# A minibinder against interleukin-1

The starting design was an 80-residue minibinder that laid its first helix and the preceding loop against interleukin-1 from an odd-toed ungulate (Perissodactyla).

Target sequence, possibly a single domain: MCSLPMARYYIIKDADQKSLYLKAGQLLVGDPDSDNCCAEKICILPNRGLDRTKVPIFLGIQGGSRCLACVETGDGPSLQLEDVNIEDLYKGGEEATRFTFFQRSMGSAFRLEAAAWPGWFLCGPAEPQQPVRLTKESEPSPCTEFYFEQSR

Starting design: MKKIIIEAETDEAIAELEAQYLLSKRGLSKYAEVRARKNEKGKYVVTIELYVSESKAKRYLDIVRDVLEKELGYKMVVLQ

Here is the predicted structure of the unmutated complex.
Amino acid sequence: MCSLPMARYYIIKDADQKSLYLKAGQLLVGDPDSDNCCAEKICILPNRGLDRTKVPIFLGIQGGSRCLACVETGDGPSLQLEDVNIEDLYKGGEEATRFTFFQRSMGSAFRLEAAAWPGWFLCGPAEPQQPVRLTKESEPSPCTEFYFEQSR
Amino acid sequence: MKKIIIEAETDEAIAELEAQYLLSKRGLSKYAEVRARKNEKGKYVVTIELYVSESKAKRYLDIVRDVLEKELGYKMVVLQ
């Protein structure tokens, strides 16, 4: 089972048209073709338990079998990929805040703020083929701005 | 083949994702296109374009109504 047919899927790109993709267990930003990869189709389901006006969402990879999570480290939050089914997060009853991002509009782009860590945003570094990460105190900038292209 | 247009207005910013997921769970993903837009009042209008044969139109419309009105609590109208 490599996909969740009931979810909507997106190709996520940064301001320079670099795509999110998986290689060797890491979620990278860059040109997937250069790594013999395809852009990752990110599935998105809403977190119904939080303030819905702030667009709380979960971000799933590999058909929703793993999700992006914000995990505390000794130096602030870090982005991790955890083996959690996105539908289980959607159904509720689980600790879900560490998997939640607020999708904030910036014109035609979006920023993704970690719900558990206010002021921390998903970031794609300018240099290609680098891991997606979390960054704090970011100005509205290209490294935190993403475009969602619906796939399927 | 018939195209049916349904609208529902809501305060919920996640409405497009909710409607898309729930309709897909009911097996309508390849028969329905779901979009939302923000109107001038700051509310979200979910639009569903349903592409079905005449013989299936009532059944699929009933499913859309179940999702929008019973599951999500939105009030829908059929625009054609």

Binder Ile14, Leu17 and Tyr21 covered a largely nonpolar patch formed by target Ile44, Leu45, Pro46, Val55 and Tyr90. Around it, binder Glu12, Glu16 and Glu18 formed salt bridges with target Arg52, Arg8 and Arg48, respectively. All structures and outcomes here were computed predictions, and none was checked by experiment.

## The first helix and the loop before it

Replacing binder glutamate 18 with aspartate was predicted to be advantageous, and this candidate became the current lead. The shorter acid in the first helix kept the packing against target Pro46, the salt bridge to Arg48 and the hydrogen bond to Tyr90, so its contacts did not explain the gain.

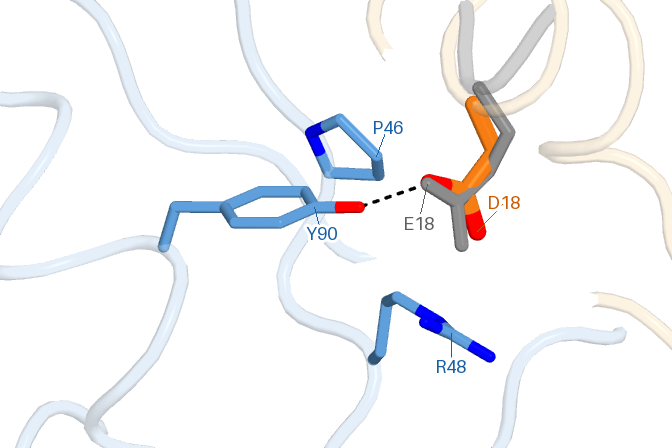
Glutamate 18 to aspartate beside target Pro46, Arg48 and Tyr90, with the old side chain gray, the new one orange and target residues blue. Dashes in these pictures mark polar contacts in a single prediction; a bond that most other predictions lack is treated as absent in the text.

Glutamate 12 to phenylalanine, in the loop, ranked far lower. The replacement removed the charge that had paired with target Arg52, and the binder could no longer be placed reliably.

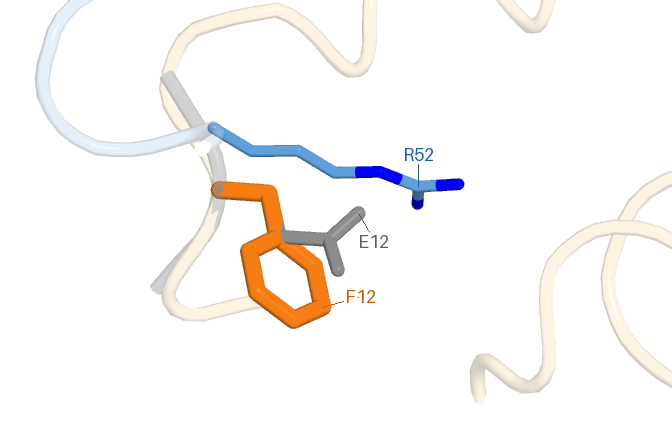
Glutamate 12 to phenylalanine beside target Arg52.

Tyrosine 21 to leucine ranked higher and was carried forward. The tyrosine had rested against target Leu45 and Tyr90 and hydrogen-bonded to Glu87, whereas leucine touched target Met6, Pro46, Arg48 and Tyr90. Binder Leu17 and Gln20 gained contacts while the loop lost some, suggesting that the smaller side chain let the helix settle differently.

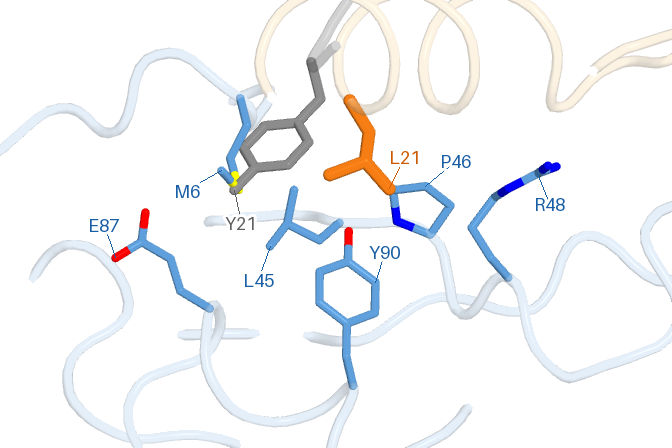
Tyrosine 21 to leucine among target Met6, Leu45, Pro46, Arg48, Glu87 and Tyr90.

Reverting aspartate 18 to glutamate was predicted to be severely damaging. In the current lead, aspartate bridged both target Arg48 and Arg52; with glutamate, no dependable pose emerged. The extra methylene may have fitted this particular arrangement poorly.

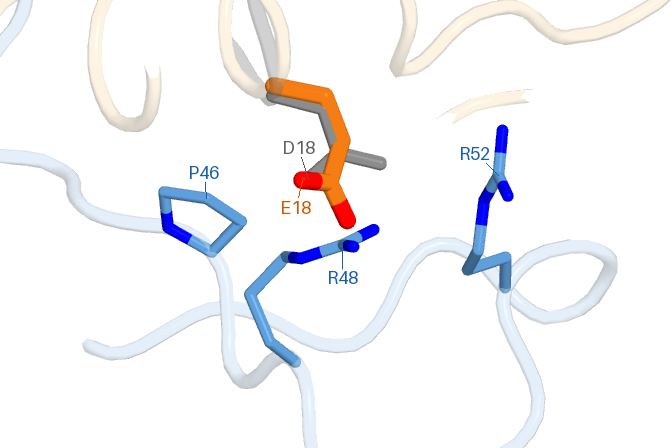
Aspartate 18 to glutamate, overlaid on the earlier pose, with target Pro46, Arg48 and Arg52.

One candidate combined glutamate 12 to phenylalanine, isoleucine 14 to leucine, glutamine 20 to tyrosine and leucine 21 to tyrosine. It ranked higher and became the current lead. Binder Phe12 traded a salt bridge for packing against target Pro46, Arg52 and Val55, while position 14 kept only target Val55. Binder Tyr20 lay along target Met6, Ala7 and Arg8, and the restored Tyr21 again reached target Leu45 and Glu87. No single replacement could be credited, but the earlier result with Phe12 suggested that its value depended on its neighbours.

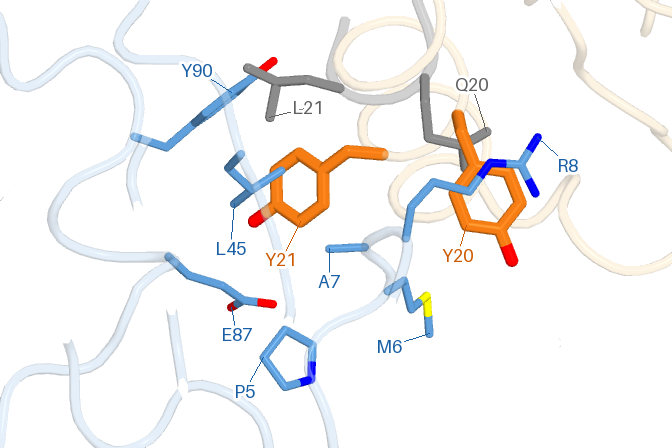
Leucine 21 to tyrosine and glutamine 20 to tyrosine, with target Pro5 to Arg8, Leu45, Glu87 and Tyr90.

## The helix face over target Pro46 and Tyr90

On this background, aspartate 18 to glutamate was predicted to be tolerated, ranking about level, and was not kept. Glutamate retained target Pro46 and the hydrogen bond to Tyr90, but swapped contact with target Arg48 for a salt bridge to Arg52, apparently an even exchange.

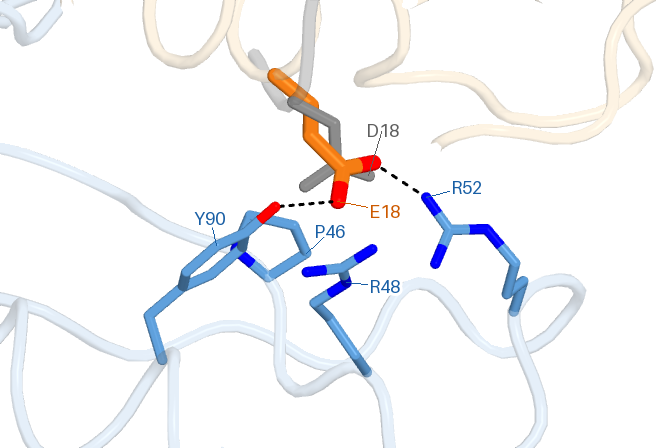
Aspartate 18 to glutamate with target Pro46, Arg48, Arg52 and Tyr90.

Leucine 14 to phenylalanine, aspartate 18 to arginine, glutamate 71 to arginine and leucine 72 to isoleucine together ranked far lower. The complex could not be modelled with confidence. Binder Asp18 and the second helix's Glu71 had both contacted target Arg48, so repulsion between arginines was a plausible cause, though not an isolated one.

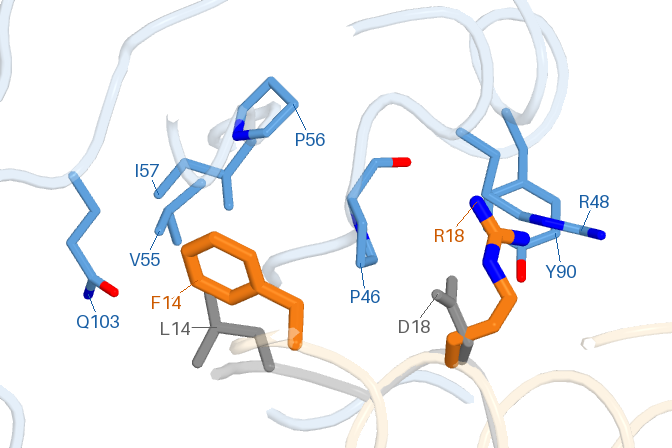
Leucine 14 to phenylalanine and aspartate 18 to arginine, overlaid on the earlier pose, near target Pro46, Arg48, Val55 and Tyr90.

A candidate carrying phenylalanine 12 to asparagine, aspartate 18 to tryptophan, leucine 22 to tyrosine and valine 34 to leucine was predicted to be strongly damaging. The binder shifted: its Asn12 only grazed target Gln103, its Trp18 lay against target Pro46, Val55 and Pro56, and its Tyr22 met target Arg52. The hydrogen bonds from positions 18 and 34 to target Tyr90 and Arg8 disappeared. The bulkier helix face may have forced the move.

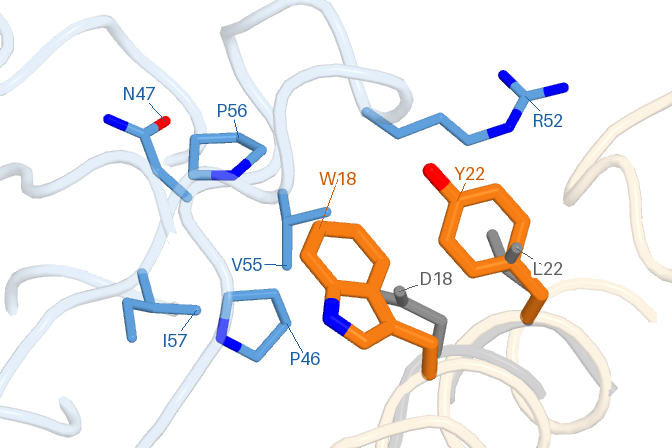
Aspartate 18 to tryptophan and leucine 22 to tyrosine, with the old binder overlaid on the new pose, near target Pro46, Arg52, Val55 and Pro56.

Tyrosine 21 to methionine, paired with glutamate 33 to glutamine, ranked far lower. No trustworthy placement was found. Binder Glu33 had made no lasting contact, so suspicion fell on losing the ring against target Met6, Leu45, Glu87 and Tyr90, although leucine had served there in an earlier background.

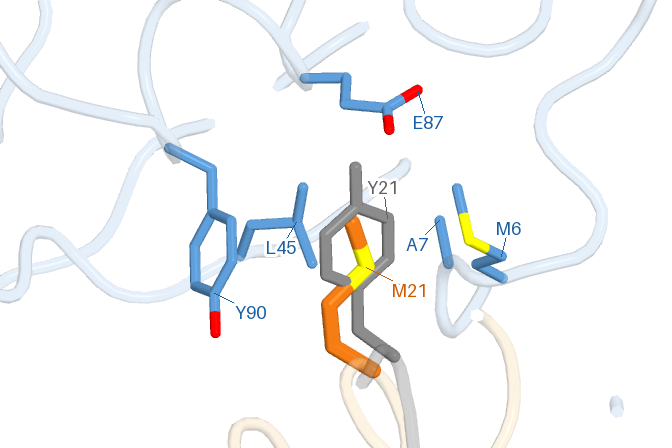
Tyrosine 21 to methionine with target Met6, Ala7, Leu45, Glu87 and Tyr90.

Combining leucine 17 to serine, aspartate 18 to serine, valine 34 to isoleucine and leucine 72 to isoleucine was predicted to be very damaging. The pose became uncertain. Binder Leu17 had covered target Arg8, Ile44 and Pro46, and Asp18 had bonded to target Tyr90. Two small serines probably filled that space poorly, though the other replacements may have contributed.

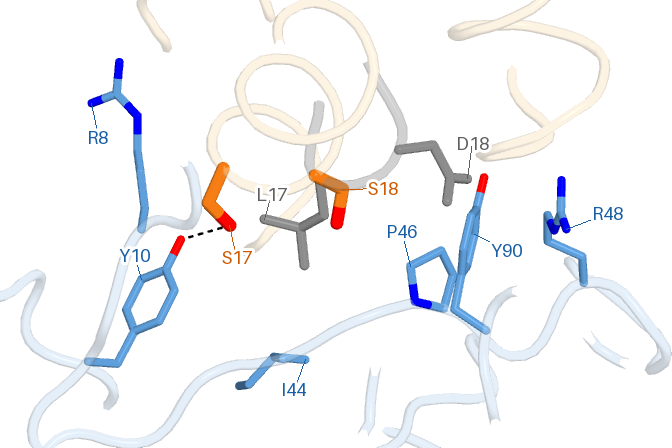
Leucine 17 to serine and aspartate 18 to serine near target Arg8, Ile44, Pro46, Arg48 and Tyr90.

## Beside the target's N-terminal segment

Serine 24 to alanine ranked lower. Both side chains touched target Met6 from the first helix. Elsewhere, binder Glu71 lost a backbone hydrogen bond to target Arg48, but nothing local accounted for the decline.

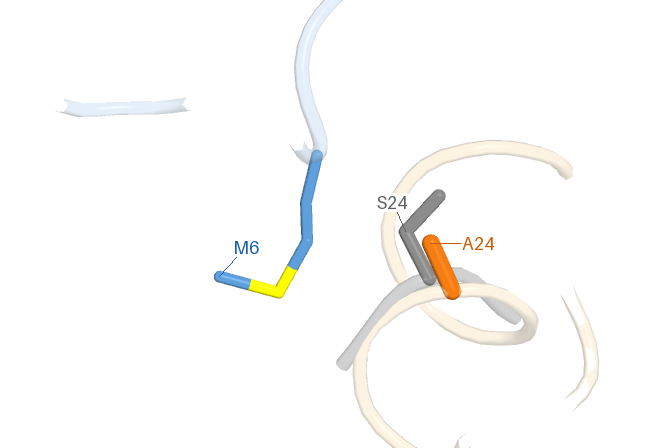
Serine 24 to alanine beside target Met6.

Aspartate 18 to glutamate with tyrosine 20 to alanine was predicted to be advantageous, and both entered the current lead. Glutamate again bridged to target Arg52, while alanine gave up target Met6 and Ala7 and kept Arg8. Because the glutamate alone had been neutral, the gain pointed to alanine, at least in this pairing. Removing the ring perhaps eased the helix's fit, as binder Leu17 now reached target Leu45.

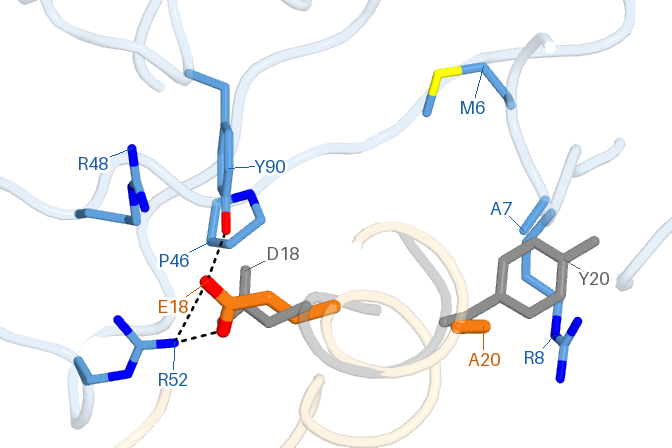
Aspartate 18 to glutamate and tyrosine 20 to alanine near target Met6, Ala7, Arg8, Pro46, Arg52 and Tyr90.

## The nonpolar patch and its rim

Leucine 14 to glutamate ranked far lower. The loop residue left target Val55 for Pro46 and a salt bridge with Arg52, and binder Phe12 lost its contact with target Pro46. The new ion pair seemingly could not repay the disrupted nonpolar packing.

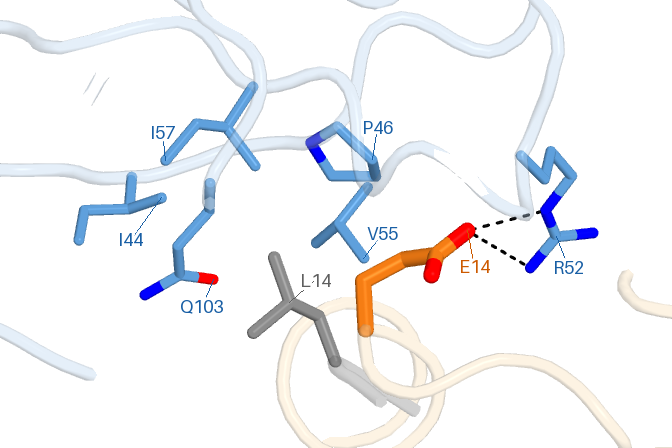
Leucine 14 to glutamate near target Pro46, Arg52 and Val55.

Alanine 20 to histidine with tyrosine 21 to tryptophan was predicted to be highly damaging. Both positions kept their packing partners, but tryptophan lacked the tyrosine's hydrogen bond to target Glu87. Earlier leads had managed without that bond, so the added bulk may have mattered more; the two replacements were not separated.

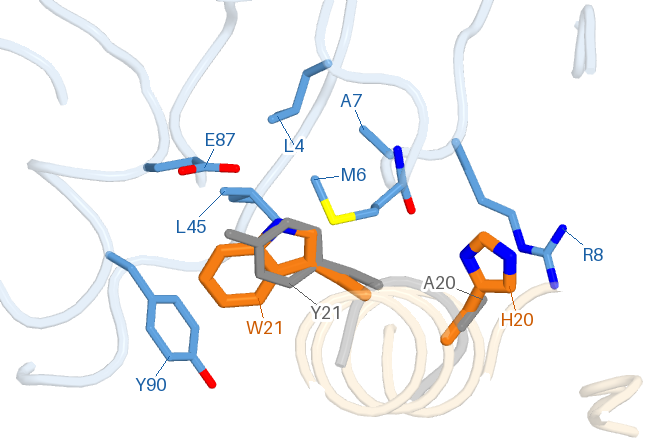
Tyrosine 21 to tryptophan and alanine 20 to histidine near target Met6, Arg8, Leu45, Glu87 and Tyr90.

With leucine 22 to phenylalanine, the candidate ranked far lower. The ring kept target Tyr90 and added Leu45, but the binder moved, breaking the salt bridges from its Glu16 and Glu18 to target Arg8 and Arg52. Although a bridge to target Arg48 formed instead, the ring appeared too large for the previous seating.

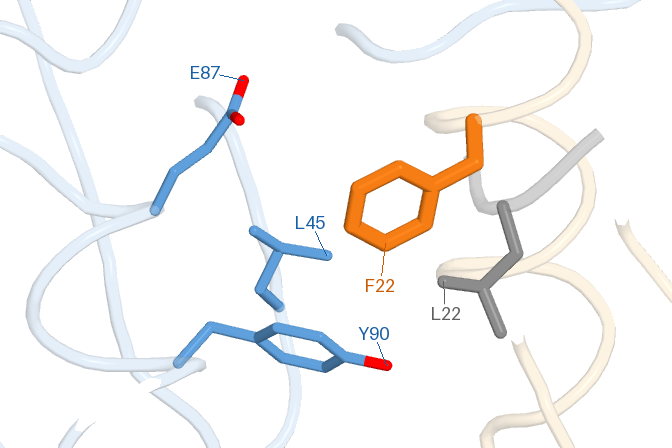
Leucine 22 to phenylalanine with target Leu45, Glu87 and Tyr90.

Valine 34 to lysine, in the second strand, was predicted to be severely damaging. Valine's backbone had hydrogen-bonded to target Arg8, whereas lysine made no consistent contact. Valine favors strand geometry and may have held that backbone in place; a positive charge near the arginine may also have hurt.

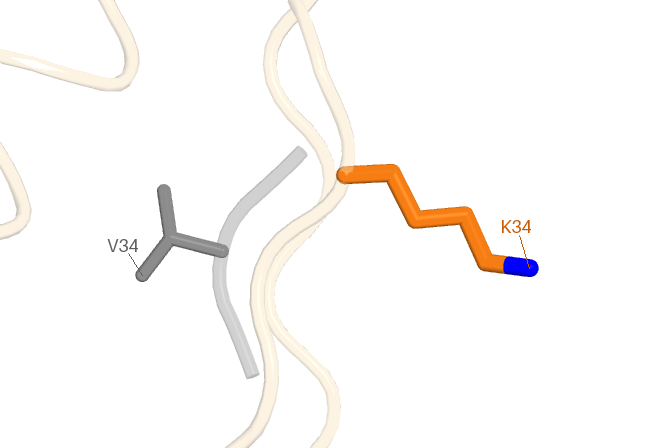
Valine 34 to lysine, with the old binder overlaid on the new pose and no target residue close enough to draw.

Phenylalanine 12 to tyrosine, alanine 20 to isoleucine, lysine 25 to valine and glycine 27 to valine jointly ranked far lower. In a displaced pose, binder Tyr12 kept target Arg52 but lost Pro46, and binder Val25 could not replace the salt bridge to target Glu87. Binder Ile20 still touched target Arg8, and position 27 remained without a stable partner. The cost could not be assigned to one replacement.

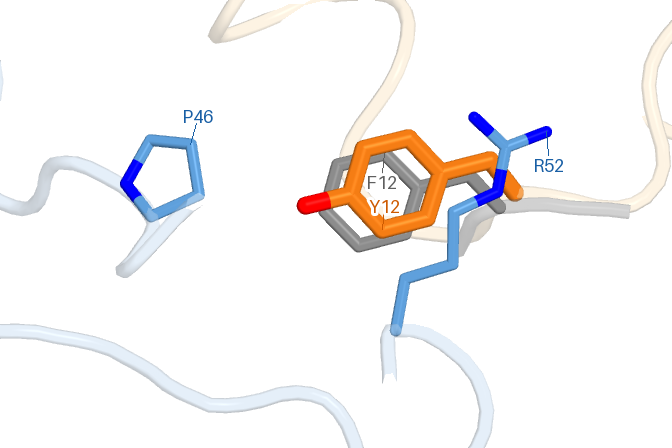
Phenylalanine 12 to tyrosine with target Pro46 and Arg52.

Leucine 14 to phenylalanine, leucine 17 to tyrosine, glutamate 18 to lysine and leucine 22 to phenylalanine were together predicted to be strongly damaging. No reliable complex emerged. Rings replaced leucines that had fitted against target Val55, Tyr10, Ile44, Leu45 and Tyr90, and lysine reversed the charge facing target Arg52. Crowding and repulsion were both plausible, and binder Phe22 had already been costly alone.

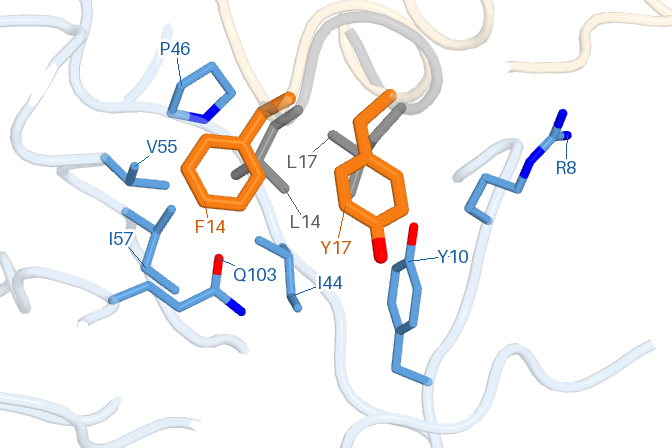
Leucine 17 to tyrosine and leucine 14 to phenylalanine, overlaid on the earlier pose, near target Tyr10, Ile44, Pro46 and Val55.

## The whole interface

The best design was the candidate that introduced Ala20 alongside Glu18. It ranked far higher than the start, with a confidently predicted interface. Its net replacements were glutamate 12 to phenylalanine, isoleucine 14 to leucine and glutamine 20 to alanine.

Final design: MKKIIIEAETDFALAELEAAYLLSKRGLSKYAEVRARKNEKGKYVVTIELYVSESKAKRYLDIVRDVLEKELGYKMVVLQ

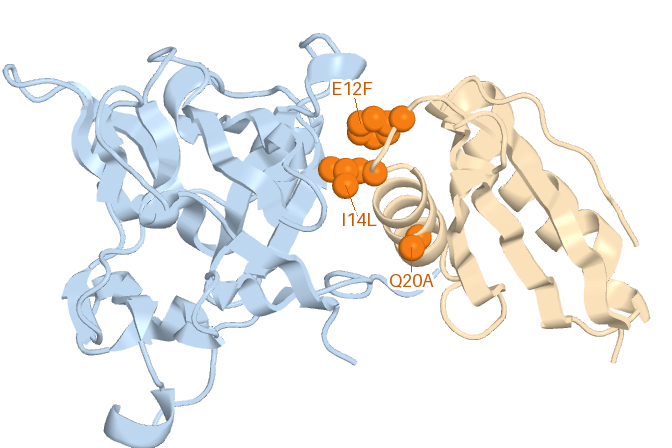
The final complex, with the target pale blue, the binder pale orange and side chains that differ from the start as orange spheres.

The predictions favored a closely fitted nonpolar centre: binder Phe12 on target Pro46 and Arg52, Leu14 on target Val55, Leu17 on target Tyr10, Ile44 and Leu45, and Leu22 on target Tyr90. Binder Tyr21 suited the surface formed by target Met6, Leu45, Glu87 and Tyr90, although leucine was preferred in one background. A small residue at binder position 20 was favored alongside Glu18, as was serine over alanine at 24.

Around that centre, they favored complementary charges: acids at binder positions 16 and 18 facing the target's arginines, with the better length at 18 depending on context, and Lys25 facing target Glu87. Binder Val34 supplied a backbone hydrogen bond to target Arg8. The predictions disfavored glutamate at binder position 14, phenylalanine at 22 and lysine at 34, along with combinations that removed the acid at 18 or put larger rings at 17 or 21.